The target is the PTS system IIabc component from Brachyspira, possibly just one domain of it.

Target sequence: MELNYKKIAEDILSKVGKDNIESLSFCATRLRFIVKNREQIKDAEVEKIEGVTGVFYNSGQYQVVLGKNVKDVYDEIAKLGVTTL

Starting minibinder: SNLEGLPVEEQIKIRFTAARRDPENPHDRIIAAFLAVIEKGGDEDVLIFYRLFEQFFSRKERRYTAFDIIVVLKQYDNVSDETKAELIKKLKNQ

Computed backbone of the complex, before any changes:
């Protein structure tokens, strides 16, 4: 089944907060958000998003695990005007 | 790429050597190596990956990447359910 990366990107931004994001990068399997207020993010709501298999807060980063789909979702988030590193 | 002409075992060794030398993102290189293997390989190739993973990295290093490797393993259909179950069990018991 093919994932709707645009919808996933929009849902992630909704739950993380577009105005809460200072920057975005990604690695092999995870999105890495630098956020203004980690406490504002409800992990359970992010984890419910299709394609998200886990979340972590490490090294000052809010990390969203997407596995092989990470680049496709990253590209959609970048289109929505989020500052990328 | 020069790597594509080599046996899968040698490709993995090269990638793992690079990961051990990376002071910033060694874990990302390990996970990227798994992605490269599973995308084009099958049961035998992921089993070779795991054997080398145990040889190159400590239990602590392996635990750091286990979650992401399991995620990737579940996303691909070219590895049998039996091999997936075996690897997931090994990855969770580190």
């Amino acid at each position: 089944m093919e994932l709707n990366y645009k919808k996933i990107a929009e849902d992630i931004l909704s739950k993380v907060g577009k105005d809460n994001i200072e920057s975005l990068s990604f690695c092999a399997t995870r999105l890495r958000f630098i956020v203004k207020n980690r406490e504002q993010i409800k992990d359970a709501e992010v984890e419910k998003i299709e394609g998200v298999t886990g979340v972590f807060y490490n090294s000052g980063q809010y990390q969203v695990v997407l596995g092989k789909n990470v680049k496709d979702v990253y590209d959609e988030i970048a289109k929505l005007g989020v500052t990328t590193l | 790429s020069n790597l594509e002409g080599l046996p899968v075992e040698e490709q993995i060794k090269i990638r793992f050597t690079a990961a051990r030398r990376d002071p910033e993102n060694p874990h990302d290189r390990i996970i990227a190596a798994f992605l490269a293997v599973i995308e084009k390989g099958g049961d035998e190739d992921v089993l070779i990956f795991y054997r080398l993973f145990e040889q190159f990295f400590s239990r602590k290093e392996r635990r750091y990447t286990a979650f992401d490797i399991i995620v990737v393993l579940k996303q691909y259909d070219n590895v049998s359910d039996e091999t997936k179950a075996e690897l997931i069990k090994k990855l969770k018991n580190q």

All structures and outcomes here are a model's predictions for each variant, not measurements.

## Variant 1

Q: What happens when the starting binder, our first baseline, takes the edit Asp68 to Tyr in helix 4?

A: The variant ranks far lower and is dropped. The binder's Asp68 rests against the target's Thr29, hydrogen bonds to it, and forms a salt bridge with the target's Arg30. With tyrosine, the model cannot place the binder reliably. A large, neutral ring probably suits this spot poorly, since it cannot balance the arginine's charge.

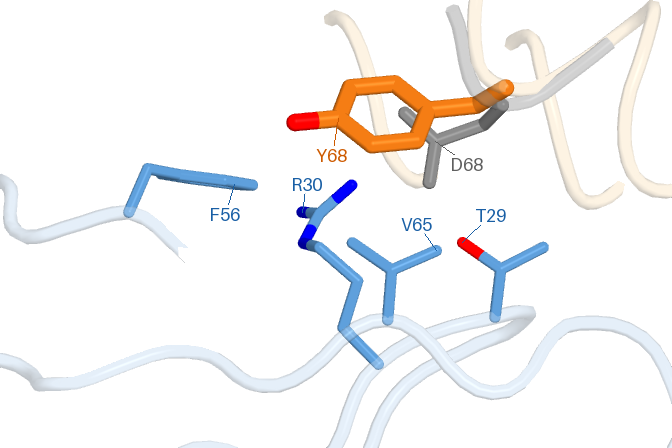
Asp68 to Tyr near the target's Thr29, Arg30, Phe56 and Val65, with the old side chain gray, the new one orange and target residues blue. These views use one predicted model apiece and draw its polar contacts as dashes; a bond that most other predictions lack is treated as absent in the text.

## Variant 2

Q: How does the binder respond to two edits in helix 2, His27 to Ala and Ile31 to Pro?

A: The modelled interface improves, and this variant becomes the baseline. Position 27 has no lasting contact with the target before or after. Ile31 lies against the target's Ala28 and Thr29, which proline only grazes, while the binder's Phe67 gains a contact with the target's Gly54. A smaller residue or a slightly reshaped helix may let the binder settle differently, but neither edit can be credited alone.

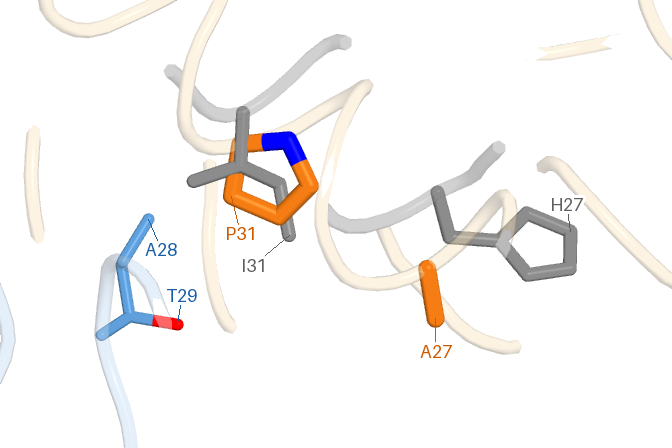
Ile31 to Pro and His27 to Ala, with the target's Ala28 and Thr29.

## Variant 3

Q: What does Leu47 to Lys do in the binder's helix 3?

A: The ranking is essentially unchanged, so the baseline stays. Neither side chain makes regular contact with the target, which probably explains why trading a hydrophobic residue for a charged one matters so little.

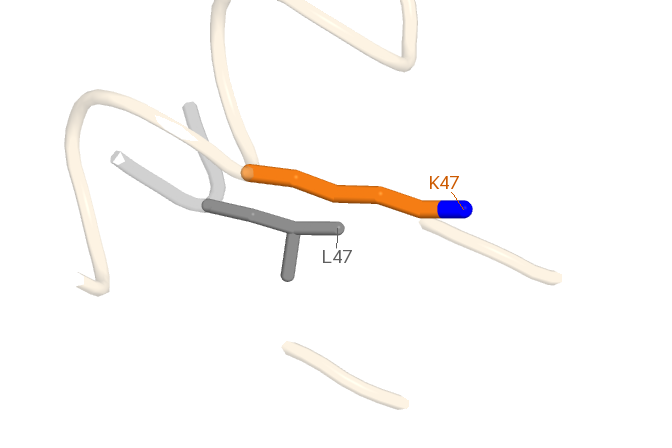
Leu47 to Lys, with no target residue close enough to be drawn.

## Variant 4

Q: How do Tyr64 to His and Asp68 to Met, both in helix 4, fare together?

A: The modelled interface deteriorates sharply, and neither edit is kept. The binder's Tyr64 brushes the target's Arg30, Asn58 and Gln63, and histidine loses those light contacts. Met68 lies against the target's Arg30, Phe56 and Val65, but gives up the aspartate's hydrogen bond and salt bridge. The binder's Asp28 pairs with that arginine instead.

The new contacts apparently do not make up for the old ones. Losing Asp68 is a likely cause, given variant 1, though His64 may contribute.

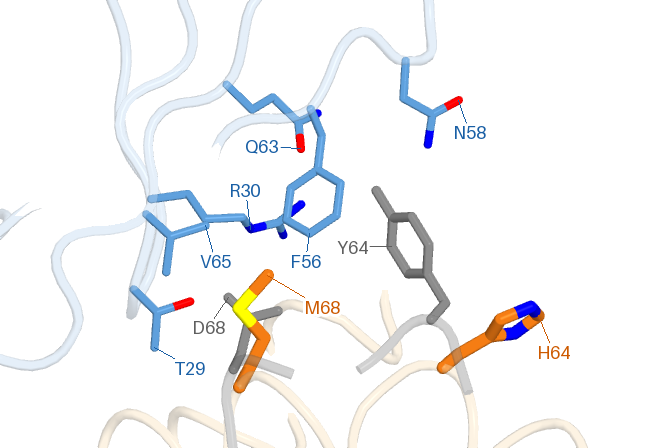
Asp68 to Met and Tyr64 to His, with the target's Thr29, Arg30, Phe56, Asn58, Gln63 and Val65.

## Variant 5

Q: What follows from Phe67 to Met in the binder's helix 4?

A: This variant underperforms in silico, so Phe67 stays. The ring covers the target's Thr53, Gly54, Phe56 and Val65, a largely nonpolar patch on its strands. Methionine holds on to Thr53 and Phe56 but loses Gly54 and Val65, and a new backbone hydrogen bond between the binder's Tyr64 and the target's Arg30 does not compensate. A broad, flat ring seems to cover this surface better than a thin, flexible chain.

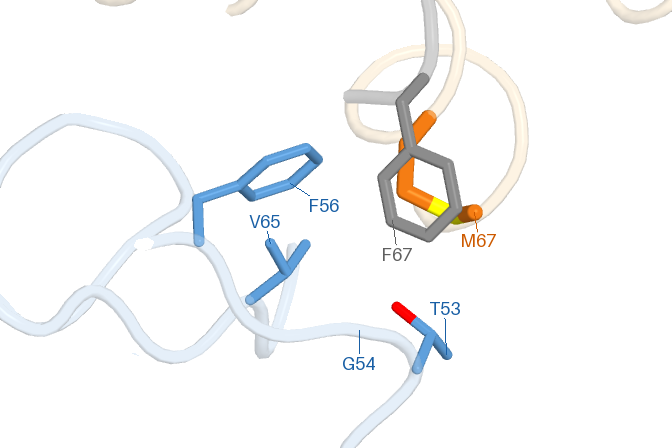
Phe67 to Met, with the target's Thr53, Gly54, Phe56 and Val65.

## Variant 6

Q: Where does the binder rank with Ala32 to Lys in helix 2 and Arg59 to Lys in helix 4?

A: It ranks about level with the baseline, which is retained. The binder's Ala32 only skims the target's Ala28, whereas lysine makes fuller contact with it. Position 59 has no persistent target contact with either side chain. An added contact, then, need not bring a predicted gain.

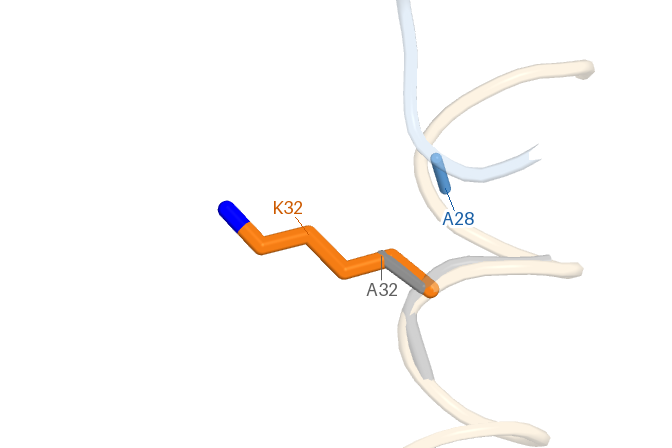
Ala32 to Lys, with the target's Ala28.

## Variant 7

Q: What is the effect of Tyr76 to Asp, in the loop after the binder's helix 4?

A: The variant ranks lower and is set aside. Tyr76 leans on the target's Lys68, while aspartate makes no stable contact at all. One might expect an acid to pair with a lysine, but no such salt bridge appears. Lysine also has a long hydrocarbon stem, and a ring lying along it may be worth more here than a short charged group.

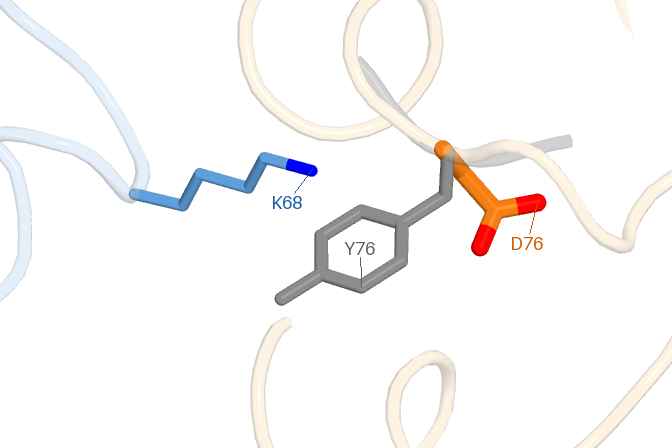
Tyr76 to Asp, with the target's Lys68.

## Variant 8

Q: What comes of Ala32 to Phe in the binder's helix 2?

A: It underperforms in silico by a wide margin, and alanine remains. Phenylalanine turns a glancing contact with the target's Ala28 into a fuller one. So did lysine in variant 6, without a penalty, so the contacts do not explain the drop. Possibly a flexible chain can adapt to a space where a rigid ring cannot.

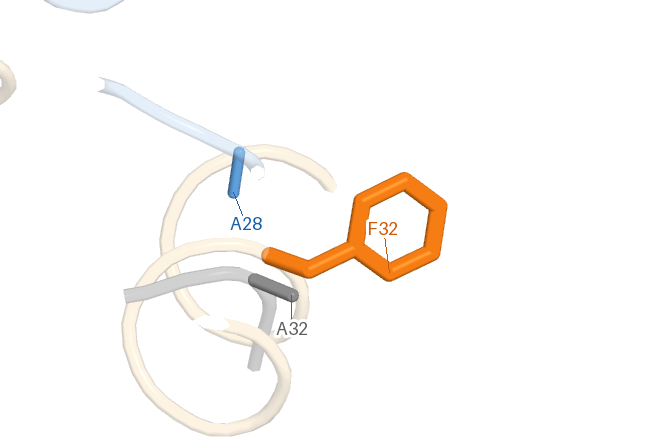
Ala32 to Phe, with the target's Ala28.

## Variant 9

Q: How does Arg21 to Asn, in the binder's helix 1, compare with the baseline?

A: It outperforms the baseline in silico and takes its place, so Asn21 joins Ala27 and Pro31. Neither arginine nor asparagine touches the target consistently, and the contacts offer no explanation. An indirect effect on the binder's shape or charge is possible.

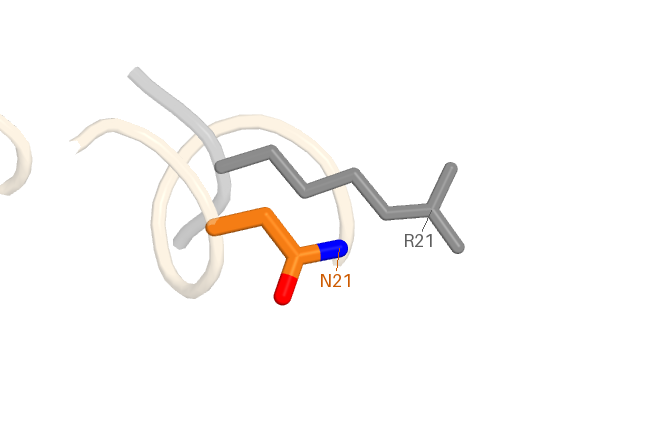
Arg21 to Asn, with no target residue near enough to show.

## Variant 10

Q: What if the binder takes Leu47 to Lys in helix 3 along with Thr83 to Val in helix 5?

A: The modelled interface holds steady, and neither edit is adopted. Both positions lack sustained contact with the target, before and after. This agrees with variant 3, where Lys47 alone makes no real difference.

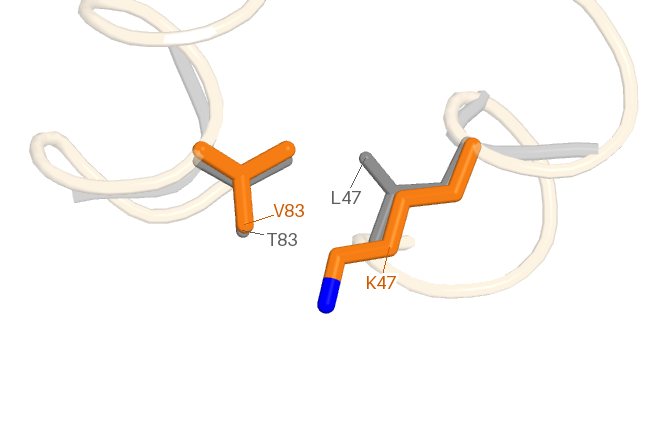
Leu47 to Lys and Thr83 to Val, with no target residue in drawing range.

## Variant 11

Q: What happens with Asp28 to Asn in helix 2 and Asp68 to Glu in helix 4?

A: The pair ranks far lower, and both aspartates stay. In the current baseline, the binder's Asp28 touches the target's Cys27 and forms a salt bridge with its Arg32, while the binder's Asp68 engages the target's Thr29 and Arg30. The variant has no dependable binding position.

Both edits look conservative, yet asparagine removes a charge and glutamate carries its charge one carbon farther out. Either could upset a pairing with arginine, and this variant cannot tell us which matters more.

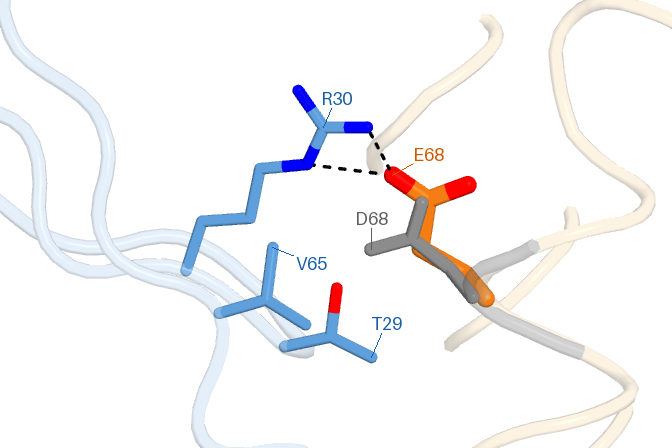
Asp68 to Glu, with the target's Thr29, Arg30 and Val65.

## Variant 12

Q: How does the binder fare with Leu35 to Phe in helix 2 and Tyr76 to Phe in the loop after helix 4?

A: A large deterioration of the modelled interface rules the pair out. Leu35 spans the target's Ala28 and Lys68, but Phe35 keeps only the lysine. Phe76 touches that same lysine, as tyrosine does. Meanwhile, the binder's Asp28 loses its salt bridge to the target's Arg32 and gains a hydrogen bond to the backbone of the target's Ala28.

These changes suggest that a ring at 35 disturbs the seating of helix 2, although the loss of the Tyr76 hydroxyl could also matter.

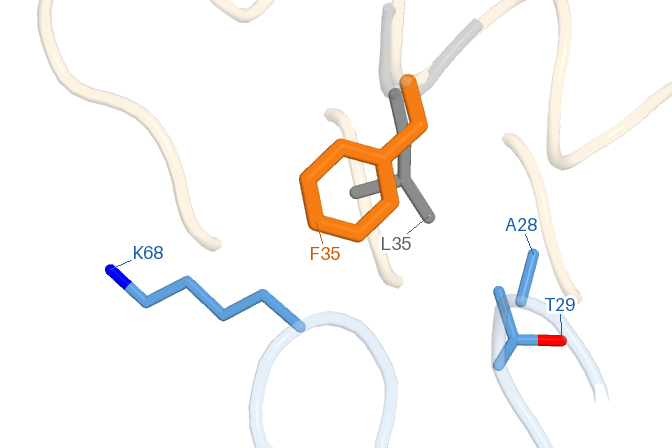
Leu35 to Phe, with the target's Ala28, Thr29 and Lys68.

## Variant 13

Q: What does Lys13 to Arg do in the binder's helix 1?

A: The variant ranks much the same, and the baseline stands. The edit preserves a positive charge at a position with no regular target contact, so the interface presumably sees little change.

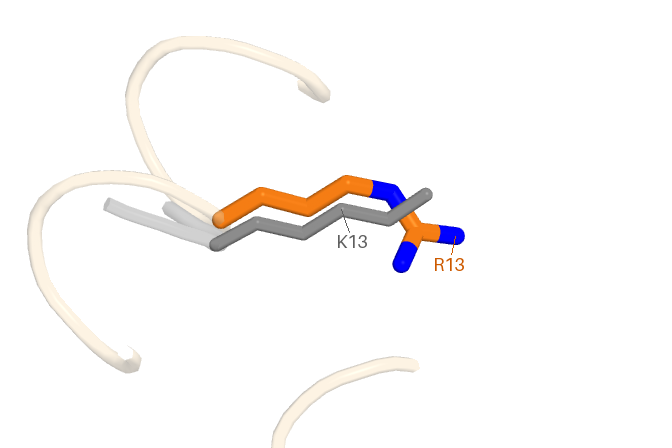
Lys13 to Arg, with no target residue close enough to appear.

## Variant 14

Q: What results from Lys74 to Arg in helix 4 together with Thr83 to Val in helix 5?

A: In silico it performs on a par with the baseline and is not carried forward. Neither binder position holds a contact with the target in either form. Although position 74 belongs to a helix that supplies much of the interface, its own side chain appears to contribute little.

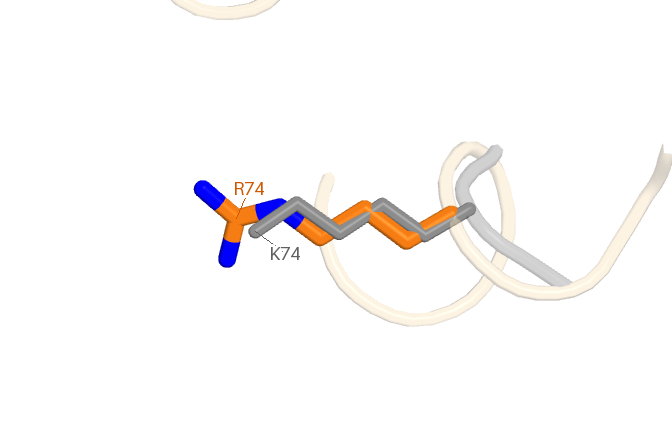
Lys74 to Arg, with no target residue near enough to be drawn.

## Variant 15

Q: How do Asp68 to Thr and Gln75 to Arg, both in the binder's helix 4, affect the ranking?

A: The variant falls far below the baseline and is discarded. Gln75 lies against the target's Gly67 and Lys68, hydrogen bonds to the backbone of the target's Leu66 and Lys68, and makes a further hydrogen bond to that lysine through its own backbone. Asp68 supplies the links to the target's Thr29 and Arg30. After the edits, the model is unsure where the binder sits.

Threonine has no charge to offer the target's Arg30, and arginine at 75 brings a positive charge near a lysine while losing the amide. Either may be responsible.

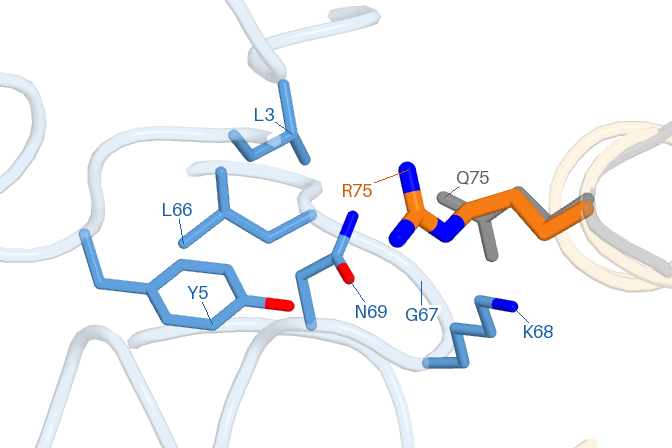
Gln75 to Arg, overlaid on the baseline's pose, with target residues including Leu66, Gly67, Lys68 and Asn69.

## Variant 16

Q: What is the outcome of Val72 to Phe in the binder's helix 4?

A: The modelled interface deteriorates badly, so valine is kept. Val72 makes only faint contact with the target's Thr29 and Gly67, and with phenylalanine no trustworthy arrangement emerges. A light contact need not mean spare room: the ring probably crowds the two target loops that carry these residues.

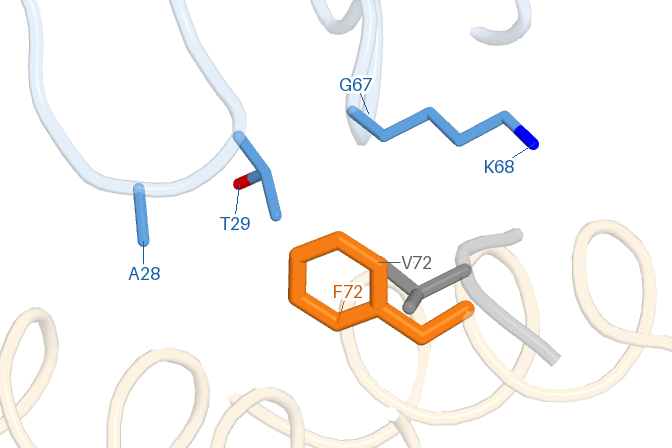
Val72 to Phe, with the target's Ala28, Thr29, Gly67 and Lys68.

## Variant 17

Q: Where does Leu35 to Arg, in the binder's helix 2, leave the design?

A: It ranks far lower, and leucine stays. Arginine keeps leucine's contacts with the target's Ala28 and Lys68 and adds a hydrogen bond to the backbone of that alanine, but the binder shifts on the target. Together with variant 12, this suggests that larger side chains fit poorly here. A positive charge beside the target's lysine may add to the cost.

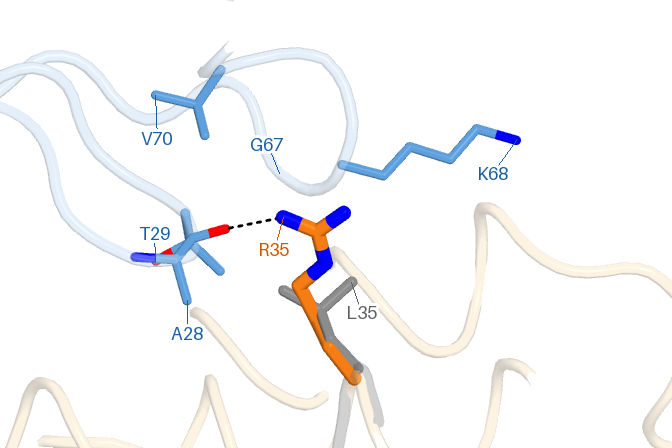
Leu35 to Arg, with the target's Ala28, Thr29, Gly67, Lys68 and Val70.

## Variant 18

Q: What happens with Asp68 to Val in the binder's helix 4?

A: The variant underperforms heavily in silico and is not kept. Valine is near aspartate in size, but its side chain can neither hydrogen bond to the target's Thr29 nor pair with its Arg30, and the model finds no convincing placement. Bulk alone is therefore unlikely to explain the losses at this position. A short, negatively charged side chain is the preference that fits all the variants tried here.

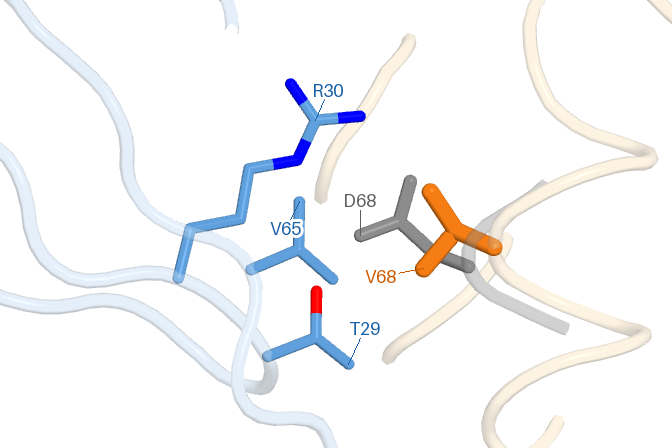
Asp68 to Val, with the target's Thr29, Arg30 and Val65.

## What the predictions favor

The best design overall is variant 9, which carries Arg21 to Asn, His27 to Ala and Ile31 to Pro. It ranks far higher than the starting binder, and its interface is predicted with confidence.

Final sequence: SNLEGLPVEEQIKIRFTAARNDPENPADRIPAAFLAVIEKGGDEDVLIFYRLFEQFFSRKERRYTAFDIIVVLKQYDNVSDETKAELIKKLKNQ

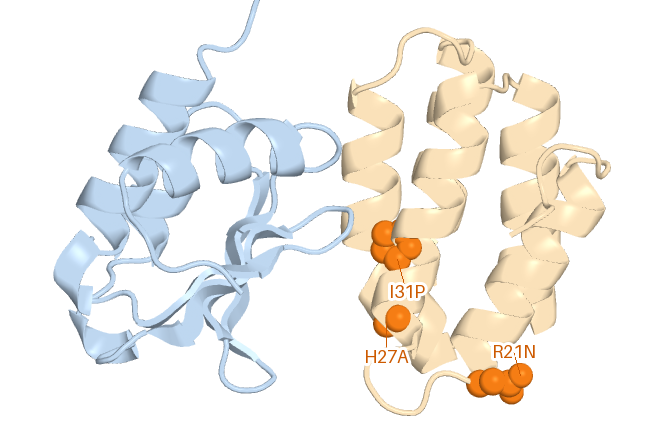
The whole final complex, with the target pale blue, the binder pale orange and the side chains that differ from the start as orange spheres.

The predictions favor short acids facing the target's arginines. The binder's Asp68 has the strongest support, linking to the target's Thr29 and Arg30. The binder's Asp28 pairs with the target's Arg32, though it is never edited alone.

On the target's strands, they favor broad nonpolar coverage, with the binder's Phe67 over Gly54, Phe56 and Val65, and its Val71, which is never varied, against Thr53 and Val65. Around the target's Lys68, they favor a compact hydrophobic residue at binder position 35 and an aromatic ring at 76. The amide of the binder's Gln75 suits the backbone of that same target loop, although its role is not isolated.

In the binder, the predictions argue against replacing Asp68, putting bulky rings at 32 or 72, enlarging Leu35, or giving up the rings at 67 and 76. The edits tried at 13, 47, 59, 74 and 83 appear neutral. The predicted gains come from leaving the main contact residues in place and editing positions at the edge of the interface or away from it.